# Side-chain swaps in a minibinder for a Corallococcus LexA-type protein

The starting design was a helical minibinder of 78 residues, modelled against a LexA repressor DNA-binding domain-containing protein from an unclassified Corallococcus. The structures described here were computed, and every change in binding was likewise a prediction, with no measurement behind it.

Target sequence: MSCRPPPENGPSGGAPTQRQQEVLAYVYSYRQANGLAPTAREVCERFGFSSTAAAADYFERLEQHRLLRRLPNVHRGLLITESGEALANAYLREHPEVLNG

Starting design: MTLEEKKAELRRAAEEAFRKFKAGEWSMDDITSTKINLLMDAGGLRRQYGFSLQDYNEVLDVILAAFKDVMRRARALQ

Folding the sequences together gives this model.
């Protein structure tokens, strides 16, 4: 049920949150290690999300920030943009623990 | 534009963010958002200016170092 409005703080158009950057960095590092993007289920397992809908919400926010794009109906269809690669690279330099899980 | 000109520009942007923070015009969130926007913009430097991979990585490092210093100085004023 999606009757509740989103919280007032954190409107669209602001800078990506640290958690959103963590998810982006994981998607990037996963692709670098495996040659393809993670599934939503794999993201949920990595971050402890209760459902793939939670992962999809993150992908939507990252897409709104132009950090990645979702290819409709494509298995593992997350494409990281030039901006997303730069931000993920920078995040990993400051937070190498993302690579270890 | 040369690599050194870009680095100088980025260092100036970080100091300007600090100046605005110190003047009470910007919050820590404004400094953080500026850092993030500059990192996202750096993603196109290879395509836009023909920077080598090494040059691109140096630009990322300059942004990170400059904003780390500015944010440390800003936190010290709180």
């Amino acid at each position: 049920m999606s009757c509740r409005p989103p919280p007032e703080n954190g409107p669209s158009g602001g800078a990506p949150t640290q958690r959103q950057q963590e998810v982006l960095a994981y998607v990037y590092s996963y692709r670098q290690a495996n040659g393809l993007a993670p599934t939503a289920r794999e993201v949920c397992e990595r971050f402890g999300f209760s459902s793939t809908a939670a992962a999809a919400d993150y992908f939507e926010r990252l897409e709104q920030h132009r950090l990645l794009r979702r290819l409709p109906n494509v298995h593992r269809g997350l494409l990281i943009t030039e901006s997303g690669e730069a931000l993920a690279n920078a995040y990993l330099r400051e937070h190498p623990e993302v690579l270890n899980g | 534009m040369t690599l050194e000109e870009k680095k100088a520009e980025l260092r100036r942007a970080a100091e300007e963010a600090f100046r605005k923070f110190k003047a009470g015009e910007w919050s820590m969130d404004d400094i953080t958002s500026t850092k993030i926007n500059l990192l996202m913009d750096a993603g196109g430097l290879r395509r836009q200016y023909g920077f080598s991979l090494q040059d691109y990585n140096e630009v990322l490092d300059v942004i990170l170092a400059a904003f780390k210093d500015v944010m440390r100085r800003a936190r010290a004023l709180q």

The binder faced the target with its second and third helices. On helix 2, I36, L39 and M40 covered a largely nonpolar patch around target L87, with salt bridges on either side from K35 to target E94 and from R47 to target E82. On helix 3, Y56 lay against target A86, while N57, L60, D61 and L64 gathered around target R93. Each mutant carried one swap and was compared with the best design so far.

## 1. I36P

I36, in binder helix 2, rested against target A15, P16 and L87. Replacing it with proline was predicted to weaken binding greatly, and the mutant could not be placed reliably on the target. Proline lacks the amide hydrogen needed for helical hydrogen bonding and has less reach than isoleucine, so it may have disturbed both the helix and the nonpolar contact.

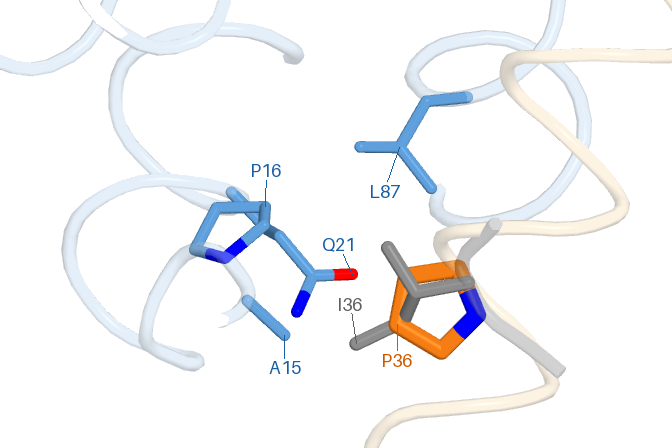
I36P laid onto the earlier design's pose beside target A15, P16, Q21 and L87, with the old side chain in gray, the new one in orange and target residues in blue. Here and below, any dashes link polar atoms that lie close in one sampled model; the text follows the consensus of the predictions, so the two can differ.

## 2. K35G

The neighbouring binder residue, K35, formed a salt bridge with target E94. The glycine mutant was expected to be a much weaker binder, and no dependable arrangement of the complex emerged. Glycine removes the positive charge and also tends to destabilize helices. Either effect could have been responsible, so the loss cannot be assigned to the salt bridge alone.

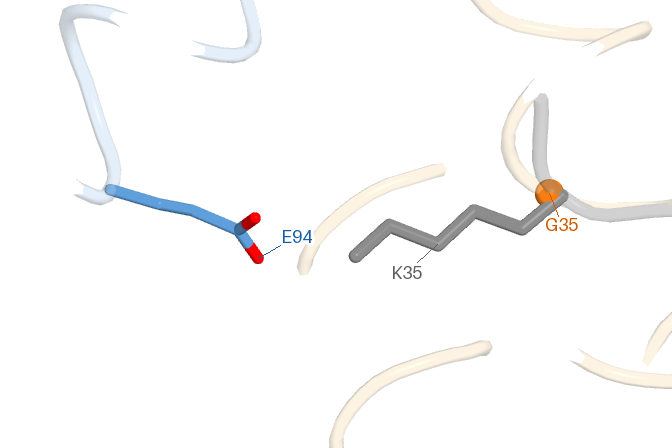
K35G overlaid on the earlier design's pose, with target E94.

## 3. L60Y

In binder helix 3, L60 lay along target R93, whose side chain offers a nonpolar stem beneath its charged tip. A swap to tyrosine was predicted to be strongly deleterious, leaving the binder's position uncertain. Tyrosine can pair well with arginine, but here its long, rigid side chain probably did not fit the space that leucine had occupied.

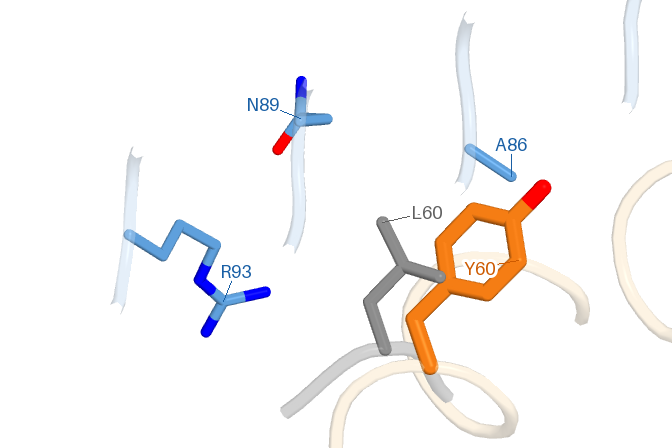
L60Y shown with target A86, N89 and R93.

## 4. I36N

This swap put asparagine in place of the binder isoleucine that met target A15, P16 and L87. The mutant was predicted to bind far more weakly, and it had no trustworthy docked structure. Asparagine is not far from isoleucine in size, but its amide needs hydrogen-bond partners that these nonpolar side chains cannot supply. The result suggested that the harm from proline had involved lost hydrophobic contact as well as any backbone strain.

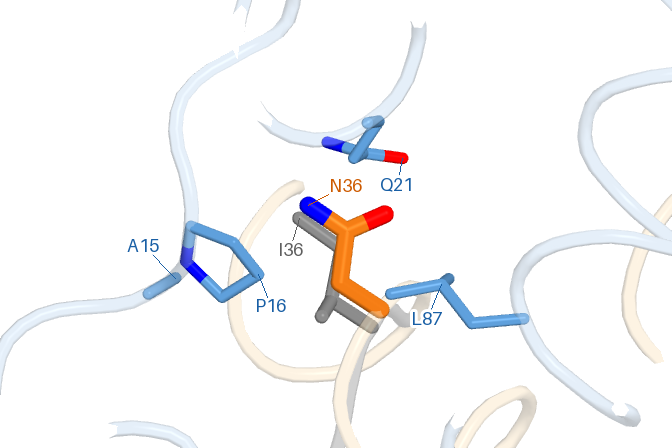
I36N superimposed on the earlier design's pose, near target A15, P16, Q21 and L87.

## 5. I36H

Histidine next replaced binder I36, offering a ring to target A15, P16 and L87. It was expected to hurt severely, and the model did not settle on a convincing complex. The flat, polar imidazole is a poor match for a branched hydrocarbon. Together, proline, asparagine and histidine pointed to a site that needed aliphatic bulk on an intact helix.

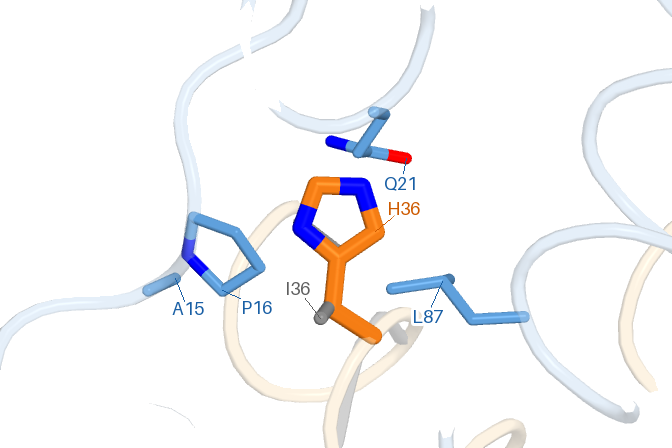
I36H placed on the earlier design's pose, alongside target A15, P16, Q21 and L87.

## 6. N57Y

N57, in binder helix 3, hydrogen-bonded to target R93, including through a backbone contact. Tyrosine at this position was predicted to weaken binding. The ring only grazed target N89 and R93, the hydrogen bonds were gone, and binder L60 also lost its contact with R93. The compact amide had apparently helped to hold helix 3 against the arginine in a way that the larger ring could not.

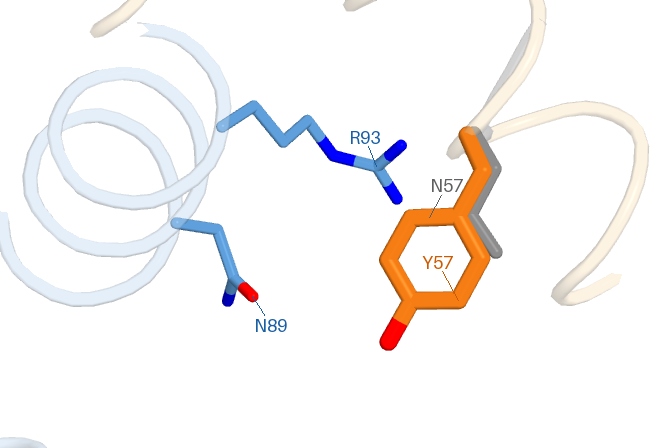
N57Y with target N89 and R93, the old binder laid onto the new pose.

## 7. G43D

G43, in binder helix 2, made only glancing contact with target E82 and A86. Aspartate here was expected to produce a far weaker binder, whose placement on the target was unreliable. The swap added a side chain where there may have been little room, and it put a negative charge near E82. Crowding and repulsion were both plausible, and this mutant could not separate them.

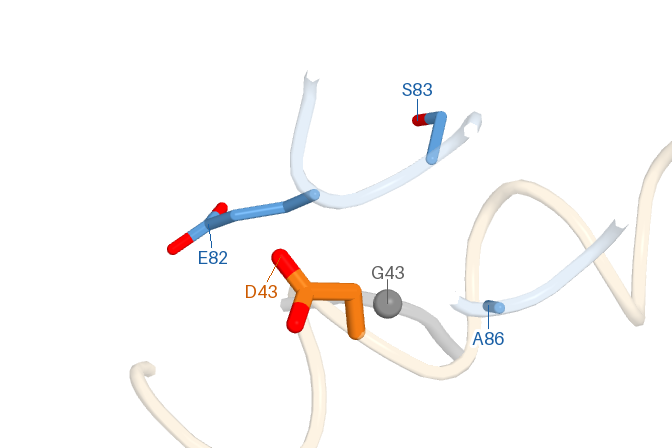
G43D set on the earlier design's pose, with target E82, S83 and A86.

## 8. M40S

Binder M40 reached from helix 2 to target L67, S83 and L87, and it also made a backbone hydrogen bond with S83. Shortening it to serine was predicted to be highly deleterious. No credible binding mode remained. A small hydroxyl side chain cannot span the leucines as a long, flexible methionine can, so the swap probably left a gap in the hydrophobic centre of the interface.

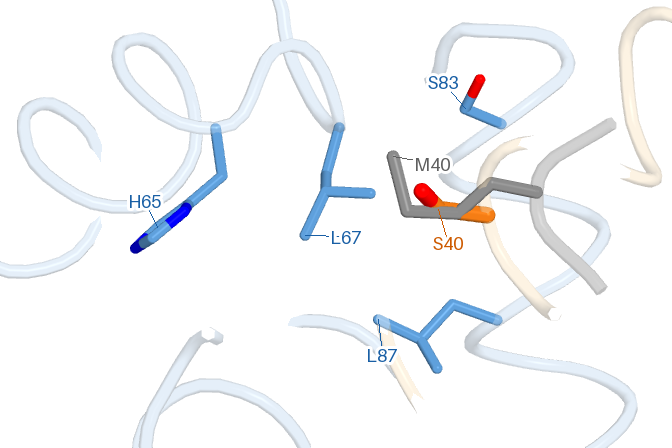
M40S among target H65, L67, S83 and L87.

## 9. L3V

L3, near the start of binder helix 1, had no persistent contact with the target. Its valine mutant was predicted to bind more tightly and became the best design so far. V3 also stayed clear of the target. Elsewhere, binder S33 came to rest against target S12, while binder Y56 lost its close contact with target A86. These distant changes did not explain the gain, which may have been an indirect effect on how the helices settled.

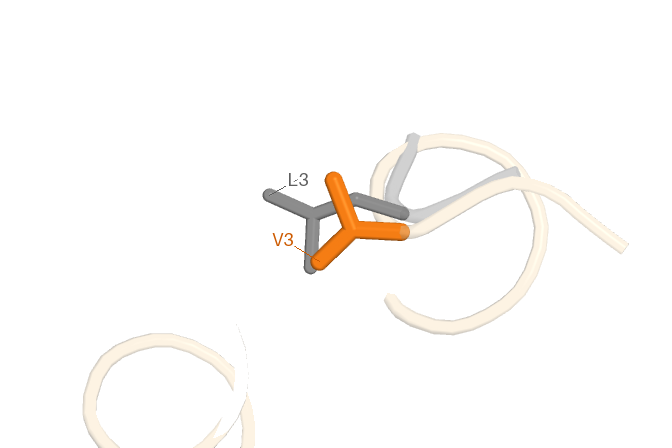
L3V with the old binder laid onto the new pose and no target residue near enough to be drawn.

## 10. W26Y

In the design carrying L3V, the binder loop residue W26 leaned on target P11. Exchanging it for tyrosine was expected to help, and the swap was carried forward with L3V. Y26 made no lasting contact with the target. Binder D30 also lost its contact with target G10 and its hydrogen bond to target S12, and binder S33 parted from target P11.

A gain accompanied only by losses was not explained by the contacts. It did suggest that holding this stretch of the target, rich in glycine and proline and probably mobile, was of little value.

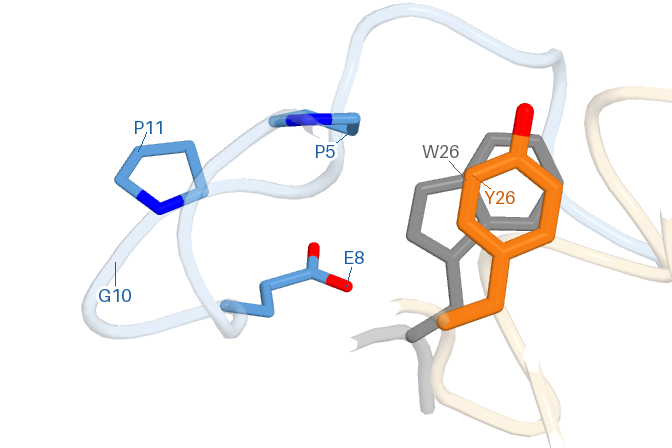
W26Y near target P5, E8, G10 and P11.

## 11. Y56H

Y56, in binder helix 3, by now only brushed target E85 and A86. The histidine mutant was expected to be a weaker binder than the best design so far, and it was set aside. H56 kept a faint contact with A86, and binder M40 gained a contact with target P16. Such small changes gave no clear cause, although the larger tyrosine ring may have covered the edge of the interface better or supported the binder's own fold.

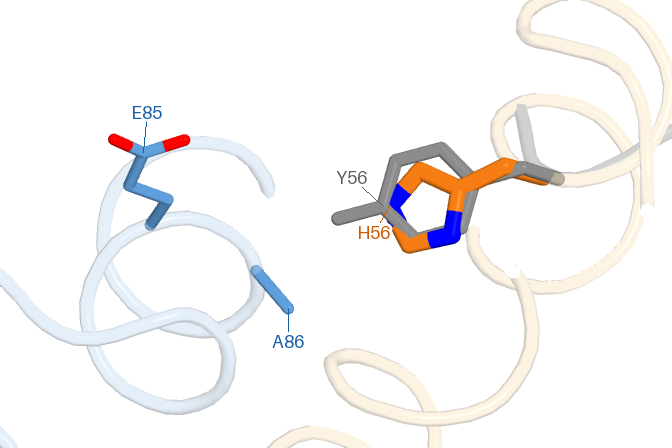
Y56H beside target E85 and A86.

## 12. L64Y

L64, further along binder helix 3, nestled against target A90, R93 and E94. Tyrosine in its place was predicted to weaken binding sharply, and the mutant's position on the target could not be established. Leucine appeared to suit the shallow space between the alanine and its long, charged neighbours. As at position 60, a bulkier ring may have held the helices apart.

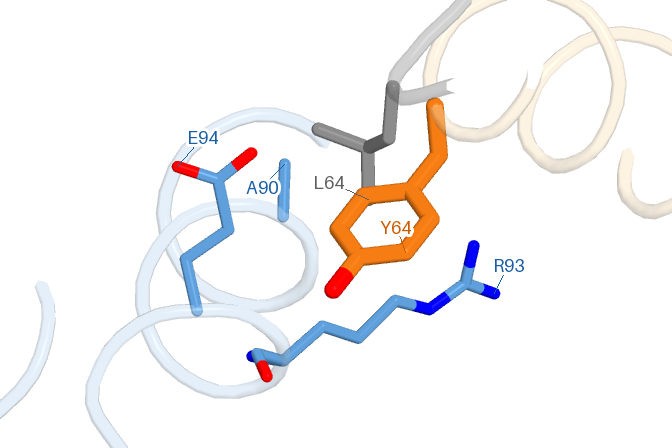
L64Y facing target A90, R93 and E94.

## 13. N37Y

N37 sat in binder helix 2, next to I36, without any regular contact with the target. A swap to tyrosine was predicted to strengthen binding, and it joined L3V and W26Y in the best design so far. Y37 lay against target P5 and A15 and hydrogen-bonded to the backbone of A15. The binder also moved on the target, with M40 gaining contact with target P16 and no longer pressing against target S83.

Tyrosine probably suited this site because its ring could cover proline and alanine while a backbone group offered a polar partner. Unlike the tyrosines tried in helix 3, it extended the interface without replacing a residue that was already engaged.

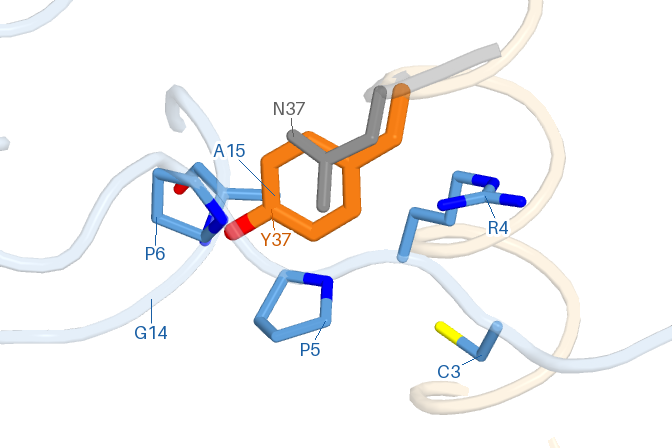
N37Y with target C3, R4, P5, P6, G14 and A15.

## 14. L39K

Binder L39, in helix 2, was in contact with target L87 and A90. With lysine there, the mutant was predicted to bind much more weakly. K39 still met both residues and even added a salt bridge to target E94, so the contacts alone looked favorable. The likely cost was bringing a charge into a nonpolar patch, where it would lose hydration. Binder K35 already paired with E94, which may have limited the value of another positive partner.

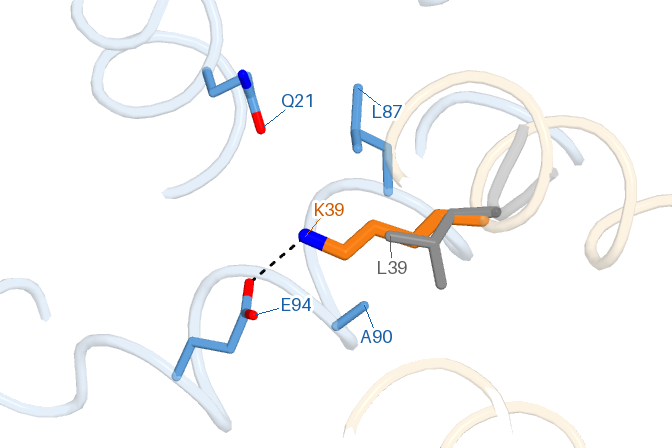
L39K with target Q21, L87, A90 and E94.

## 15. L39R

Arginine was then placed at the same binder position, replacing the leucine that touched target L87 and A90. This swap was expected to hurt greatly. R39 kept those contacts and formed a salt bridge with target E94, but the binder sat differently. Its Y56 regained target A86, while N57 lost its backbone hydrogen bond with target R93 and L64 came away from target A90 and R93.

Both basic residues thus made the salt bridge and fared much worse than leucine, which suggested that the site disfavored a long, charged side chain. Arginine also seemed to loosen helix 3.

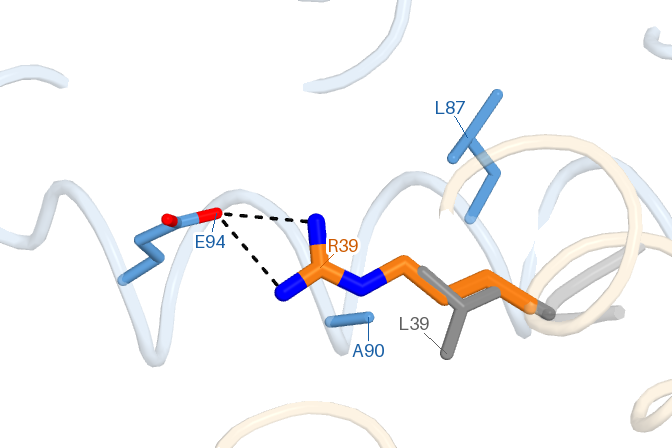
L39R next to target L87, A90 and E94.

## 16. A42V

A42, in binder helix 2, lightly touched target A86. Enlarging it to valine was predicted to be strongly deleterious. V42 had no consistent contact with the target, and that small difference hardly accounted for so large a drop. Valine's branching close to the backbone makes it less suited to helices than alanine, so it may have distorted helix 2 or crowded its neighbours within the binder.

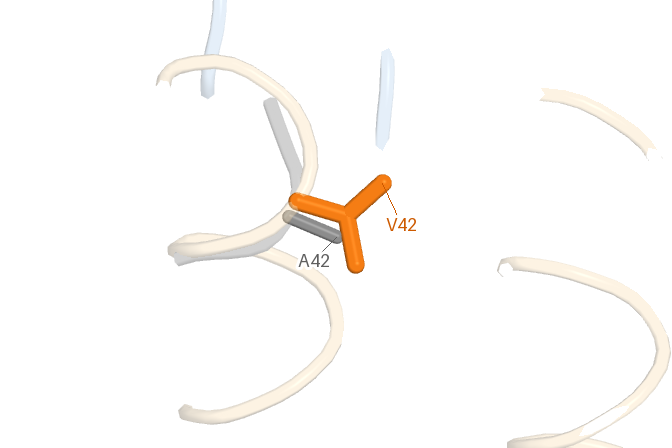
A42V, with no target residue close enough to appear.

## 17. Y26F

In the best design so far, the binder loop residue Y26 just skimmed target C3. Removing its hydroxyl by a swap to phenylalanine was predicted to be neutral, and tyrosine was retained. F26 did not stay in touch with the target. The hydroxyl therefore seemed dispensable, consistent with the earlier sign that position 26 did not need to hold the target.

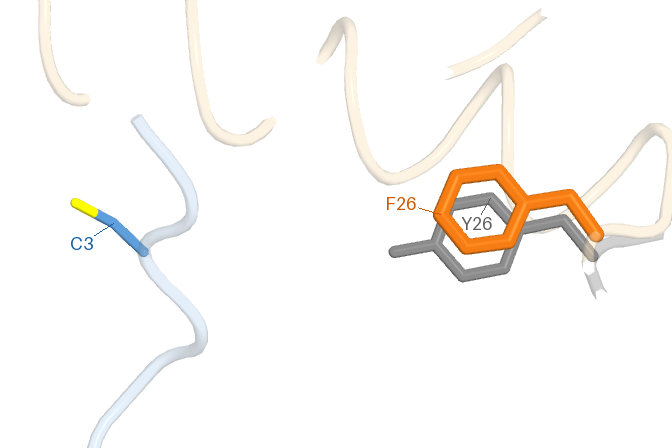
Y26F near target C3.

## The final design and the target's preferences

The best design overall carried L3V/W26Y/N37Y. It was expected to be a far stronger binder than the starting design, and its interface was modelled with confidence.

Final design: MTVEEKKAELRRAAEEAFRKFKAGEYSMDDITSTKIYLLMDAGGLRRQYGFSLQDYNEVLDVILAAFKDVMRRARALQ

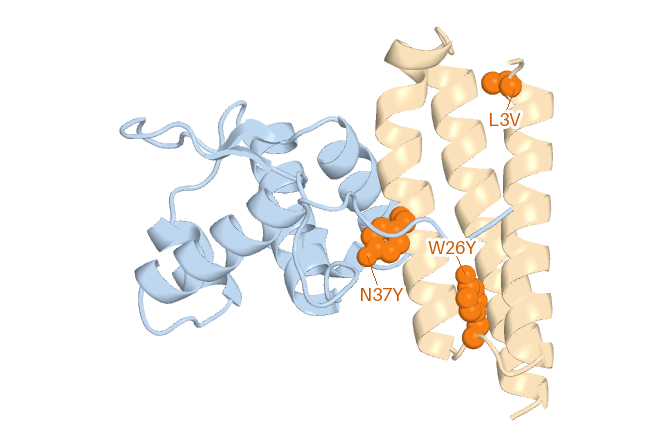
The whole final complex, with the target in pale blue, the binder in pale orange and the side chains that differ from the start as orange spheres.

The predictions favored an uncharged, hydrophobic centre on binder helix 2. In the final design, I36 met target A15, P16, Q21 and L87, L39 covered L87 and A90, and M40 spanned P16, L67 and L87. Beside them, tyrosine at binder position 37 extended the interface to target P5 and A15. On helix 3, leucines at 60 and 64 suited the surface around target R93, and the hydrogen-bonding N57 was preferred to a ring.

Charged pairs lay around this centre, joining binder K35, R47 and D61 to target E94, E82 and R93 respectively, although only K35 was tested. Outside the main contacts, the predictions favored valine over leucine at binder position 3, tyrosine or phenylalanine over tryptophan at 26, and tyrosine over histidine at 56, for reasons that remained unclear.

The predictions argued against polar residues at binder positions 36 and 40, a positive charge at 39 even when it gained a salt bridge, and tyrosine at 57, 60 or 64. They also favored leaving A42 and G43 small and avoiding glycine at 35 or proline at 36, so that helix 2 could stay regular and lie close to the target.